# Side-chain replacements in a minibinder against a VOC domain-containing protein

Target sequence: MNIARLDHLVLTVTDIQRSCDFYERVLGFGITSFEENRKALTFGNQKINLHEAGKEFEPKAKAPIPGSADLCFIAKEPLDDVVTHLRNLAIPIEEGPVVCTGATSSILSVYIRDPDENLIEISNEIKK

Starting binder sequence: QSEFELFKKAVKDFYEEYLKPEGIKFLDVEIKNPINYYAYFLTNLEYYTDDADEYIEEFIEFYKERQ

Modelled complex:
């Protein structure tokens, strides 16, 4: 068996609109509505579907708990532009810049929290 | 960590004198670890210019002159 990629994941959140506002304003994600009442976050060629806690669509994760995610996103902007943007929005940087291990290379990361306290890593890839 | 503080000052001075006039950005961010600070400097420099290797060579000479 040969899996090409992760197509999408589901993030369970306490408040759909609050999460949409955060990811759009802070990370520049697109917001897409699909099927009468579903929301997805879009970025690059990828998406994250959203479920509201307690109103998840079936089938669902065994324990769909808000705040259980640890996600890493590669930014197209350099980290100093990322830090400036976060400061302008008054979003605390919990950790970083720090060198971490990415999927294809070392990465330079900063860490923030989303509205449900999910851990969000925003990174640049480090060239050799 | 007086050596690390001298390194950070040298990076900032080099930025102001040689990089900023070329339109290269560098935000002063509090970083306590020298390895993370160098990675931050290099990664941002590589984003703004294809000549990062040349600037790093110049920085190394700039830093040695201030030892």
């Amino acid at each position: 068996m040969n899996i090409a990629r992760l197509d999408h994941l589901v993030l369970t959140v306490t408040d759909i609109q609050r999460s949409c506002d955060f990811y759009e304003r802070v990370l520049g994600f697109g917001i897409t509505s699909f099927e009468e009442n579903r929301k997805a976050l879009t970025f690059g060629n990828q998406k994250i579907n959203l479920h509201e806690a307690g109103k998840e669509f079936e089938p669902k994760a065994k324990a769909p708990i808000p705040g259980s995610a640890d996600l890493c996103f590669i930014a197209k902007e350099p980290l100093d532009d990322v830090v400036t943007h976060l400061r302008n929005l008054a979003i605390p940087i919990e950790e970083g810049p720090v060198v971490c291990t990415g999927a294809t290379s070392s990465i330079l990361s900063v860490y923030i929290r989303d509205p449900d306290e999910n851990l969000i890593e925003i990174s640049n890839e480090i060239k050799k | 960590q007086s050596e690390f503080e001298l390194f950070k000052k040298a990076v900032k001075d080099f930025y102001e004198e040689y990089l900023k006039p070329e339109g290269i950005k560098f935000l002063d961010v509090e970083i306590k670890n020298p390895i993370n600070y160098y990675a931050y400097f290099l990664t941002n420099l590589e984003y703004y210019t294809d000549d990062a290797d040349e600037y790093i060579e110049e920085f190394i000479e700039f830093y040695k002159e201030r030892q």

The target is a VOC domain-containing protein, or one domain of it. Its site includes a helix bearing Leu79, Asp80, Asp81 and Val83, strand residues Val98, Val99, Leu108 and Asn124, and loop residues Pro78 and Pro97. The 67-residue binder meets it with a loop and its second helix; every residue numbered above 67 here is the target's. All structures and outcomes come from computation, with nothing measured in the laboratory.

## Y48R

Problem: What happens when the binder's Tyr48, on helix 2, becomes arginine?

Solution: Predicted binding is far stronger, and Y48R is carried forward. Both side chains lie against the target's Pro78, but tyrosine's hydrogen bond to Asp80 gives way to salt bridges with Asp80 and Asp81. Positive charge appears to suit this acidic pair. The binder's Asn44 and Tyr47 also gain hydrogen bonds to the target backbone, though Lys25 loses its bridge to Asp81.

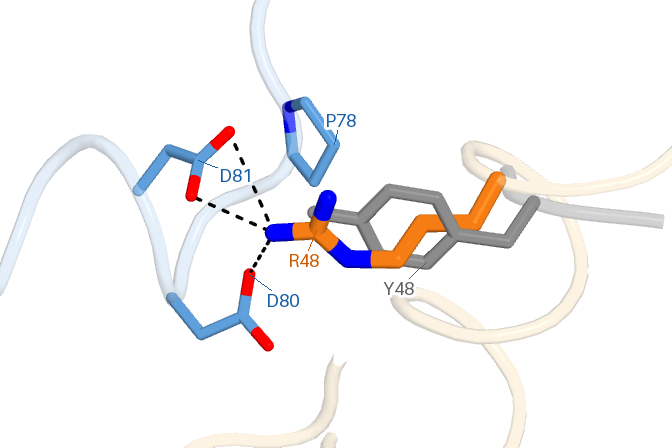
Y48R beside Pro78, Asp80 and Asp81, with the old side chain gray, the new one orange and target residues blue. Dashes in these pictures mark polar contacts in a single prediction; some don't hold up in repeat predictions, and the text doesn't count them.

## A39G

Problem: How does glycine fare in place of the binder's Ala39 on helix 2?

Solution: It ranks worse than the best design so far. Alanine only grazes the target's Val99, Leu108 and Ile126, and glycine drops the last. So faint a contact explains little; glycine may instead destabilize the helix.

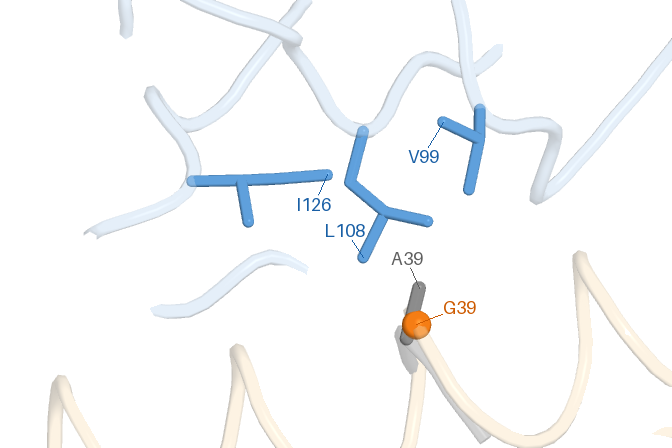
A39G near the target's Val99, Leu108 and Ile126.

## T43V

Problem: What follows when the binder's Thr43, on helix 2, becomes valine?

Solution: The candidate underperforms in silico. Valine keeps threonine's contact with the target's Leu108 and adds Asn124, but the binder's Tyr47 loses its hydrogen bond to the Glu125 backbone. Exchanging hydroxyl for methyl may shift how the helix sits.

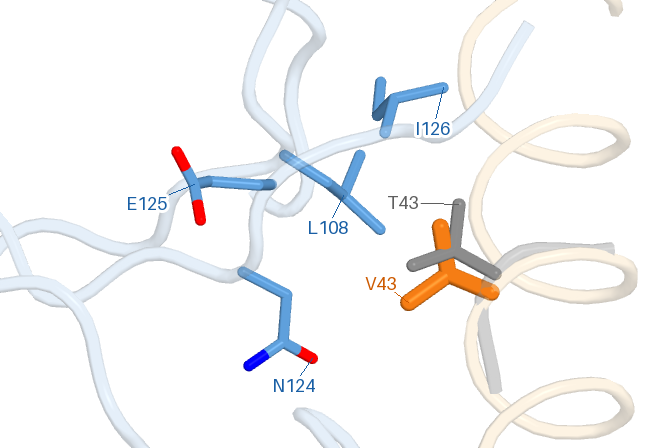
T43V with the target's Leu108, Asn124, Glu125 and Ile126.

## N36L

Problem: How does leucine compare with the binder's Asn36 on helix 2?

Solution: It ranks far worse. Leucine still meets the target's Val98 and reaches Pro97, but cannot make asparagine's hydrogen bond to the Val99 backbone. That bond seems more valuable than extra nonpolar contact.

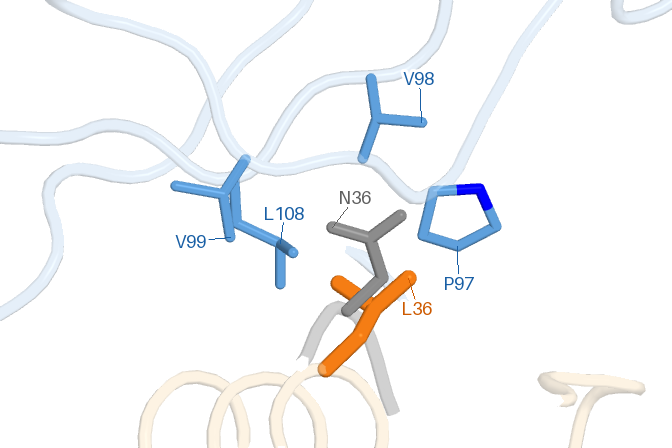
N36L among the target's Pro97, Val98, Val99 and Leu108.

## A39Y

Problem: What does a bulky tyrosine do in place of the binder's Ala39?

Solution: It is predicted to be harmless, without clear benefit, so alanine stays. Light touches on the target's Val99 and Ile126 become fuller packing, which apparently adds little.

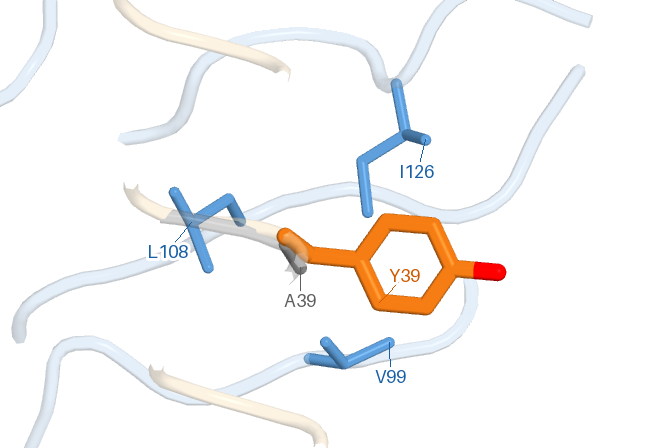
A39Y with the target's Val99, Leu108 and Ile126.

## Y40L

Problem: Leucine replaces the binder's Tyr40 on helix 2. What is the effect?

Solution: Predicted binding is far weaker. Tyrosine spans the target's Asp80, Pro97 and Leu108, whereas leucine reaches only Leu108. The binder's Thr43 also leaves Leu108, and Asn44 loses its bond to the Asp80 backbone, suggesting that the ring helps seat its neighbors.

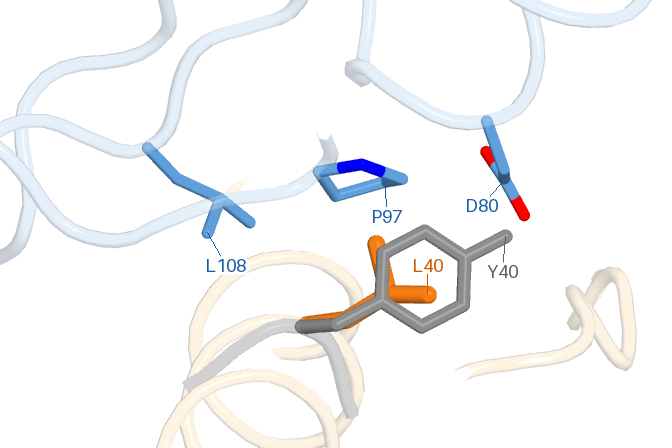
Y40L beside the target's Asp80, Pro97 and Leu108.

## Y47S

Problem: What if the binder's Tyr47, on helix 2, shrinks to serine?

Solution: The calculation disfavors it. Tyrosine touches the target's Glu77, Pro78 and Asn124 and hydrogen-bonds to the Glu125 backbone. Serine keeps only Pro78, probably because its hydroxyl cannot reach as far.

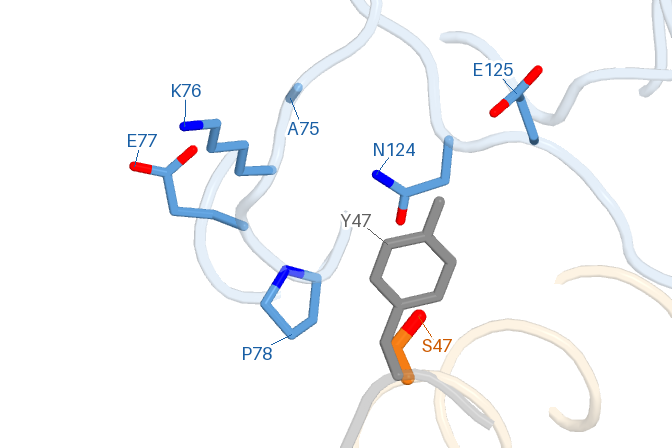
Y47S with target residues including Glu77, Pro78, Asn124 and Glu125.

## A39R

Problem: How does a charged arginine fare in place of the binder's Ala39?

Solution: It ranks about level with the best design so far and is not adopted. Like tyrosine, it rests on the target's Val99 and Ile126, which alanine merely brushes. The position seems to have room to spare.

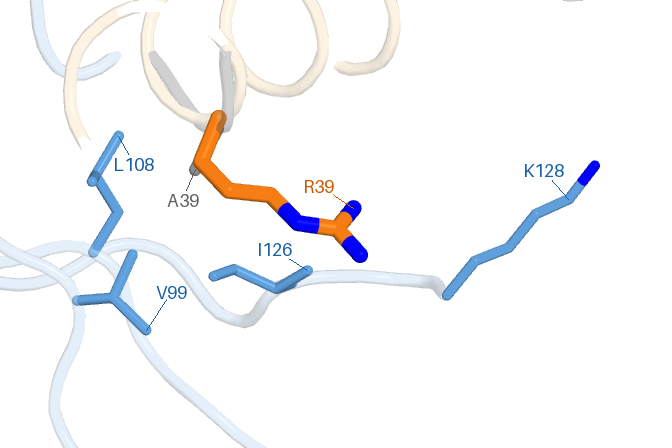
A39R near the target's Val99, Leu108, Ile126 and Lys128.

## E46I

Problem: What comes of exchanging the binder's Glu46, on helix 2, for isoleucine?

Solution: Predicted binding is essentially unchanged, and glutamate stays. It only skims the target's Lys127, while isoleucine finds no lasting partner, so little appears to be at stake.

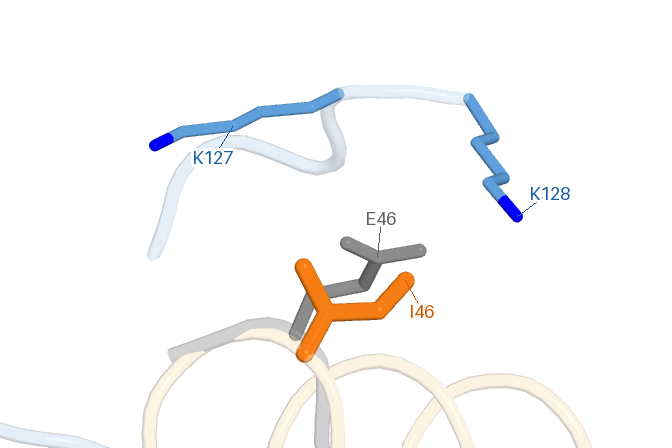
E46I near the target's Lys127 and Lys128.

## Y40I

Problem: How does isoleucine compare with the binder's Tyr40?

Solution: It ranks far worse. The complex cannot be modelled reliably, so the new contacts are unknown. A short, branched side chain plausibly fails to span the target's Asp80, Pro97 and Leu108 as tyrosine does.

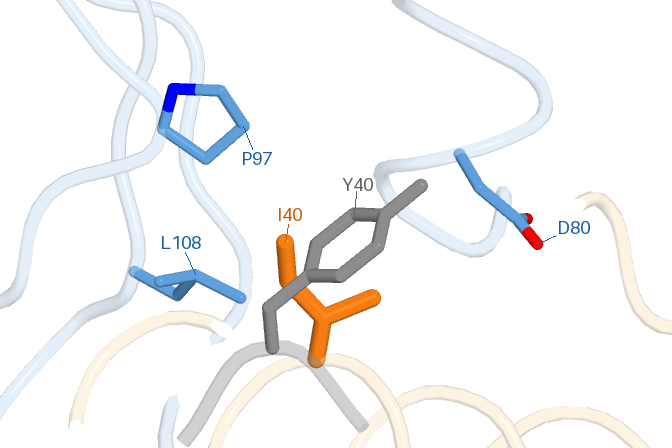
Y40I with the target's Asp80, Pro97 and Leu108.

## R48H

Problem: What happens when the binder's Arg48 becomes histidine?

Solution: Predicted binding is weaker. Histidine, usually neutral, touches the target's Pro78 and hydrogen-bonds to Asp80, but lacks arginine's salt bridges, the likely cost. The binder's Lys25 regains its bridge to Asp81, while Leu27 and Tyr47 lose hydrogen bonds.

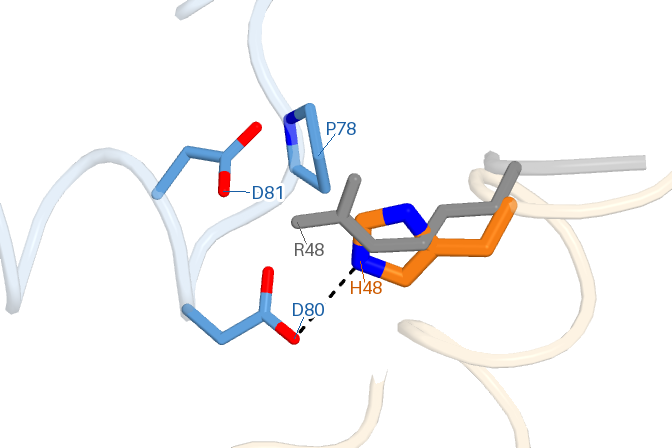
R48H beside the target's Pro78, Asp80 and Asp81.

## Y40M

Problem: How does flexible methionine perform in place of the binder's Tyr40?

Solution: It underperforms in silico. Methionine keeps the target's Asp80, Pro97 and Leu108 and adds Leu79, yet the binder's Asn44 loses its bonds to the target backbone and Thr43 leaves Leu108. Reach may explain why it suffers less than leucine or isoleucine, while the rigid ring seems to support its neighbors better.

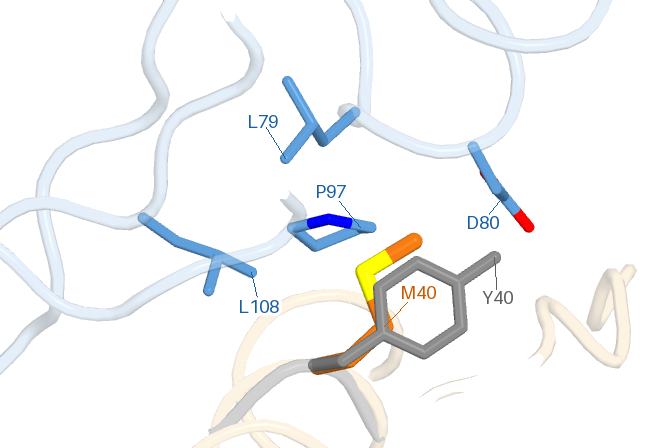
Y40M among the target's Leu79, Asp80, Pro97 and Leu108.

## R48M

Problem: What does methionine do in place of the binder's Arg48?

Solution: It is predicted to be very harmful. Contact with the target's Pro78 survives, but the bridges to Asp80 and Asp81 vanish. Together with tyrosine and histidine, this points to charge as arginine's advantage.

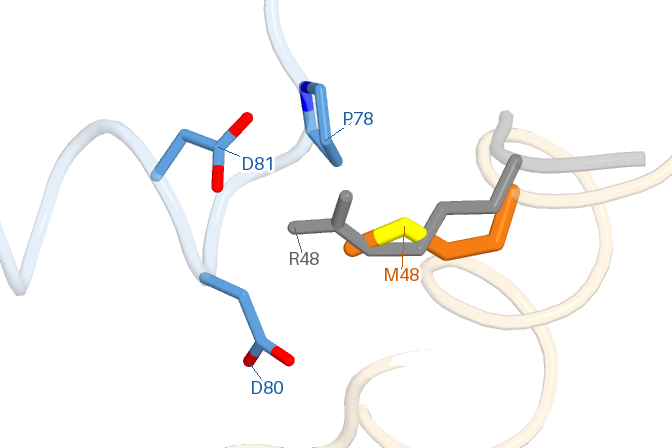
R48M with the target's Pro78, Asp80 and Asp81.

## V29L

Problem: The binder's loop residue Val29 becomes leucine. How does this candidate rank?

Solution: It ranks better, and V29L joins Y48R in the best design so far. Valine meets only the target's Pro97; leucine also reaches Val83. Covering more nonpolar surface is the likely benefit, even though the binder's Thr43 loses contact with Leu108.

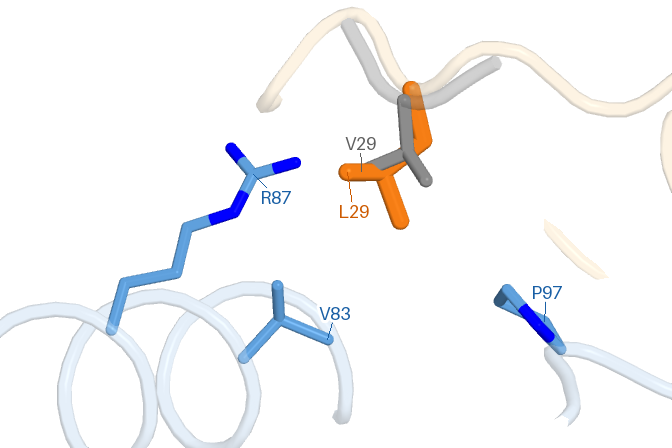
V29L near the target's Val83, Arg87 and Pro97.

## N44I

Problem: What if isoleucine replaces the binder's Asn44 on helix 2?

Solution: The calculation favors it, and N44I is kept. Asparagine hydrogen-bonds to the target's Asp80 at both backbone and side chain, whereas isoleucine nestles against Pro78, Leu79 and Asp80. The binder's Thr43 also gains Leu108 and Asn124. This broader packing apparently outweighs the lost hydrogen bonds and the loss of a salt bridge that the preceding design makes between its Glu46 and the target's Lys127.

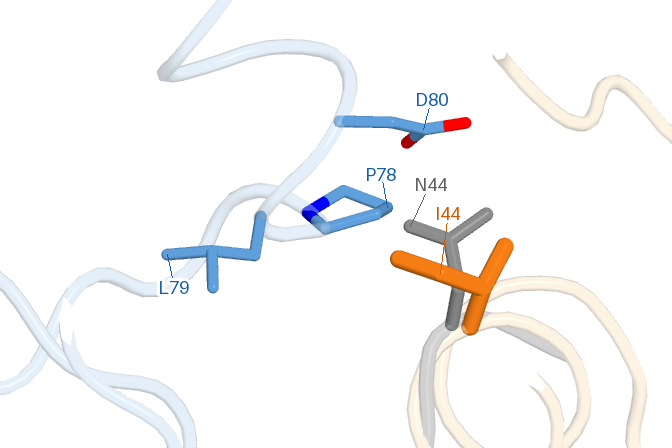
N44I beside the target's Pro78, Leu79 and Asp80.

## N36M

Problem: How does methionine compare with the binder's Asn36?

Solution: Predicted binding is weaker. Methionine lies against the target's Val98 and Val99 but, like leucine, gives up the hydrogen bond to the Val99 backbone. This strand seems to prefer a polar partner.

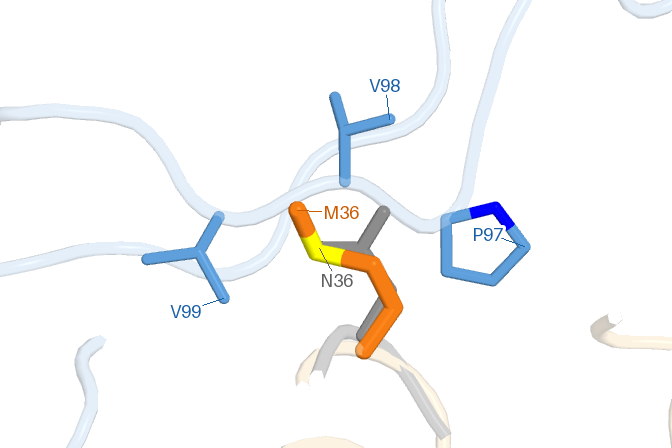
N36M with the target's Pro97, Val98 and Val99.

## I35V

Problem: What follows from trimming the binder's Ile35, on helix 2, to valine?

Solution: The candidate ranks about the same, and isoleucine stays. Either side chain scarcely reaches the target's Val99, so the missing carbon probably matters little.

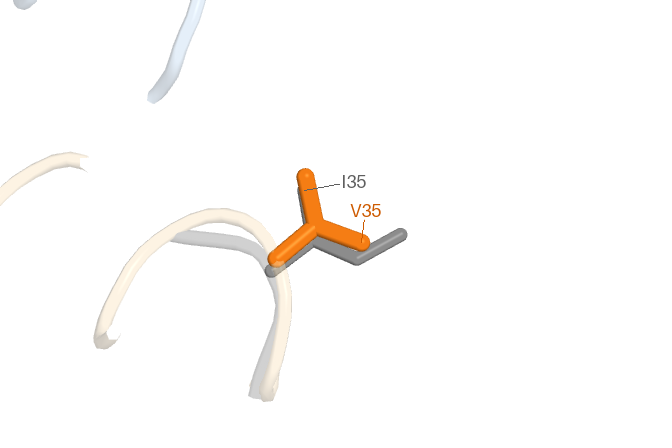
I35V, with no target residue close enough to be drawn.

## T43V with V29L and N44I present

Problem: How does valine fare at the binder's Thr43 in this changed setting?

Solution: It ranks far worse than the best design so far. Threonine rests on the target's Leu108 and Asn124, but the candidate has no trustworthy placement, so contacts cannot explain the drop. Both valine results suggest that the hydroxyl matters.

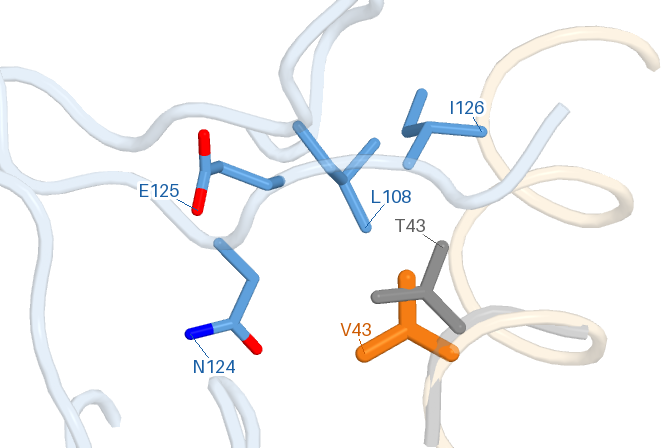
T43V laid onto the earlier design's pose, with the target's Leu108, Asn124, Glu125 and Ile126.

## The resulting design

The overall best carries Y48R, V29L and N44I. It ranks far better than the start, and its interface is predicted with confidence.

Final binder sequence: QSEFELFKKAVKDFYEEYLKPEGIKFLDLEIKNPINYYAYFLTILEYRTDDADEYIEEFIEFYKERQ

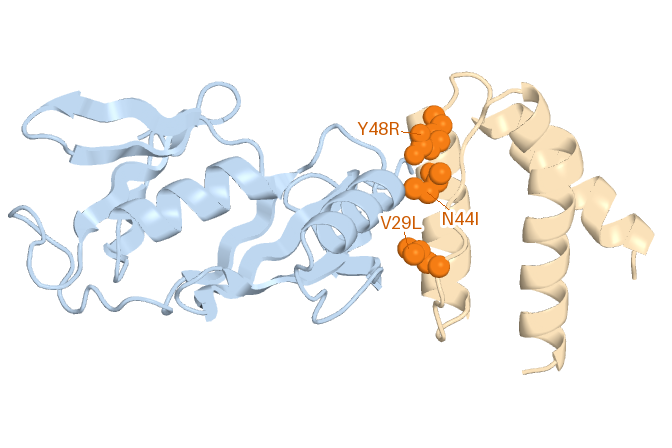
The whole final complex, with the target pale blue, the binder pale orange and side chains that differ from the start as orange spheres.

## What this target wants from a binder

The predictions favor arginine at binder position 48, facing the target's Asp80 and Asp81. They favor nonpolar packing from Leu29 against Val83 and Pro97, and from Ile44 against Pro78, Leu79 and Asp80. On helix 2, they prefer the long aromatic side chains of Tyr40 and Tyr47, the hydrogen-bonding amide of Asn36, and the small, polar Thr43. The binder's Lys25, Leu27 and Ile31 also meet the target, but their preferences are untested.

The calculation disfavors removing the charge at binder position 48, aliphatic residues at 40, serine at 47, nonpolar residues at 36, valine at 43 and glycine at 39. Larger side chains at 39, valine at 35 and isoleucine at 46 make little predicted difference.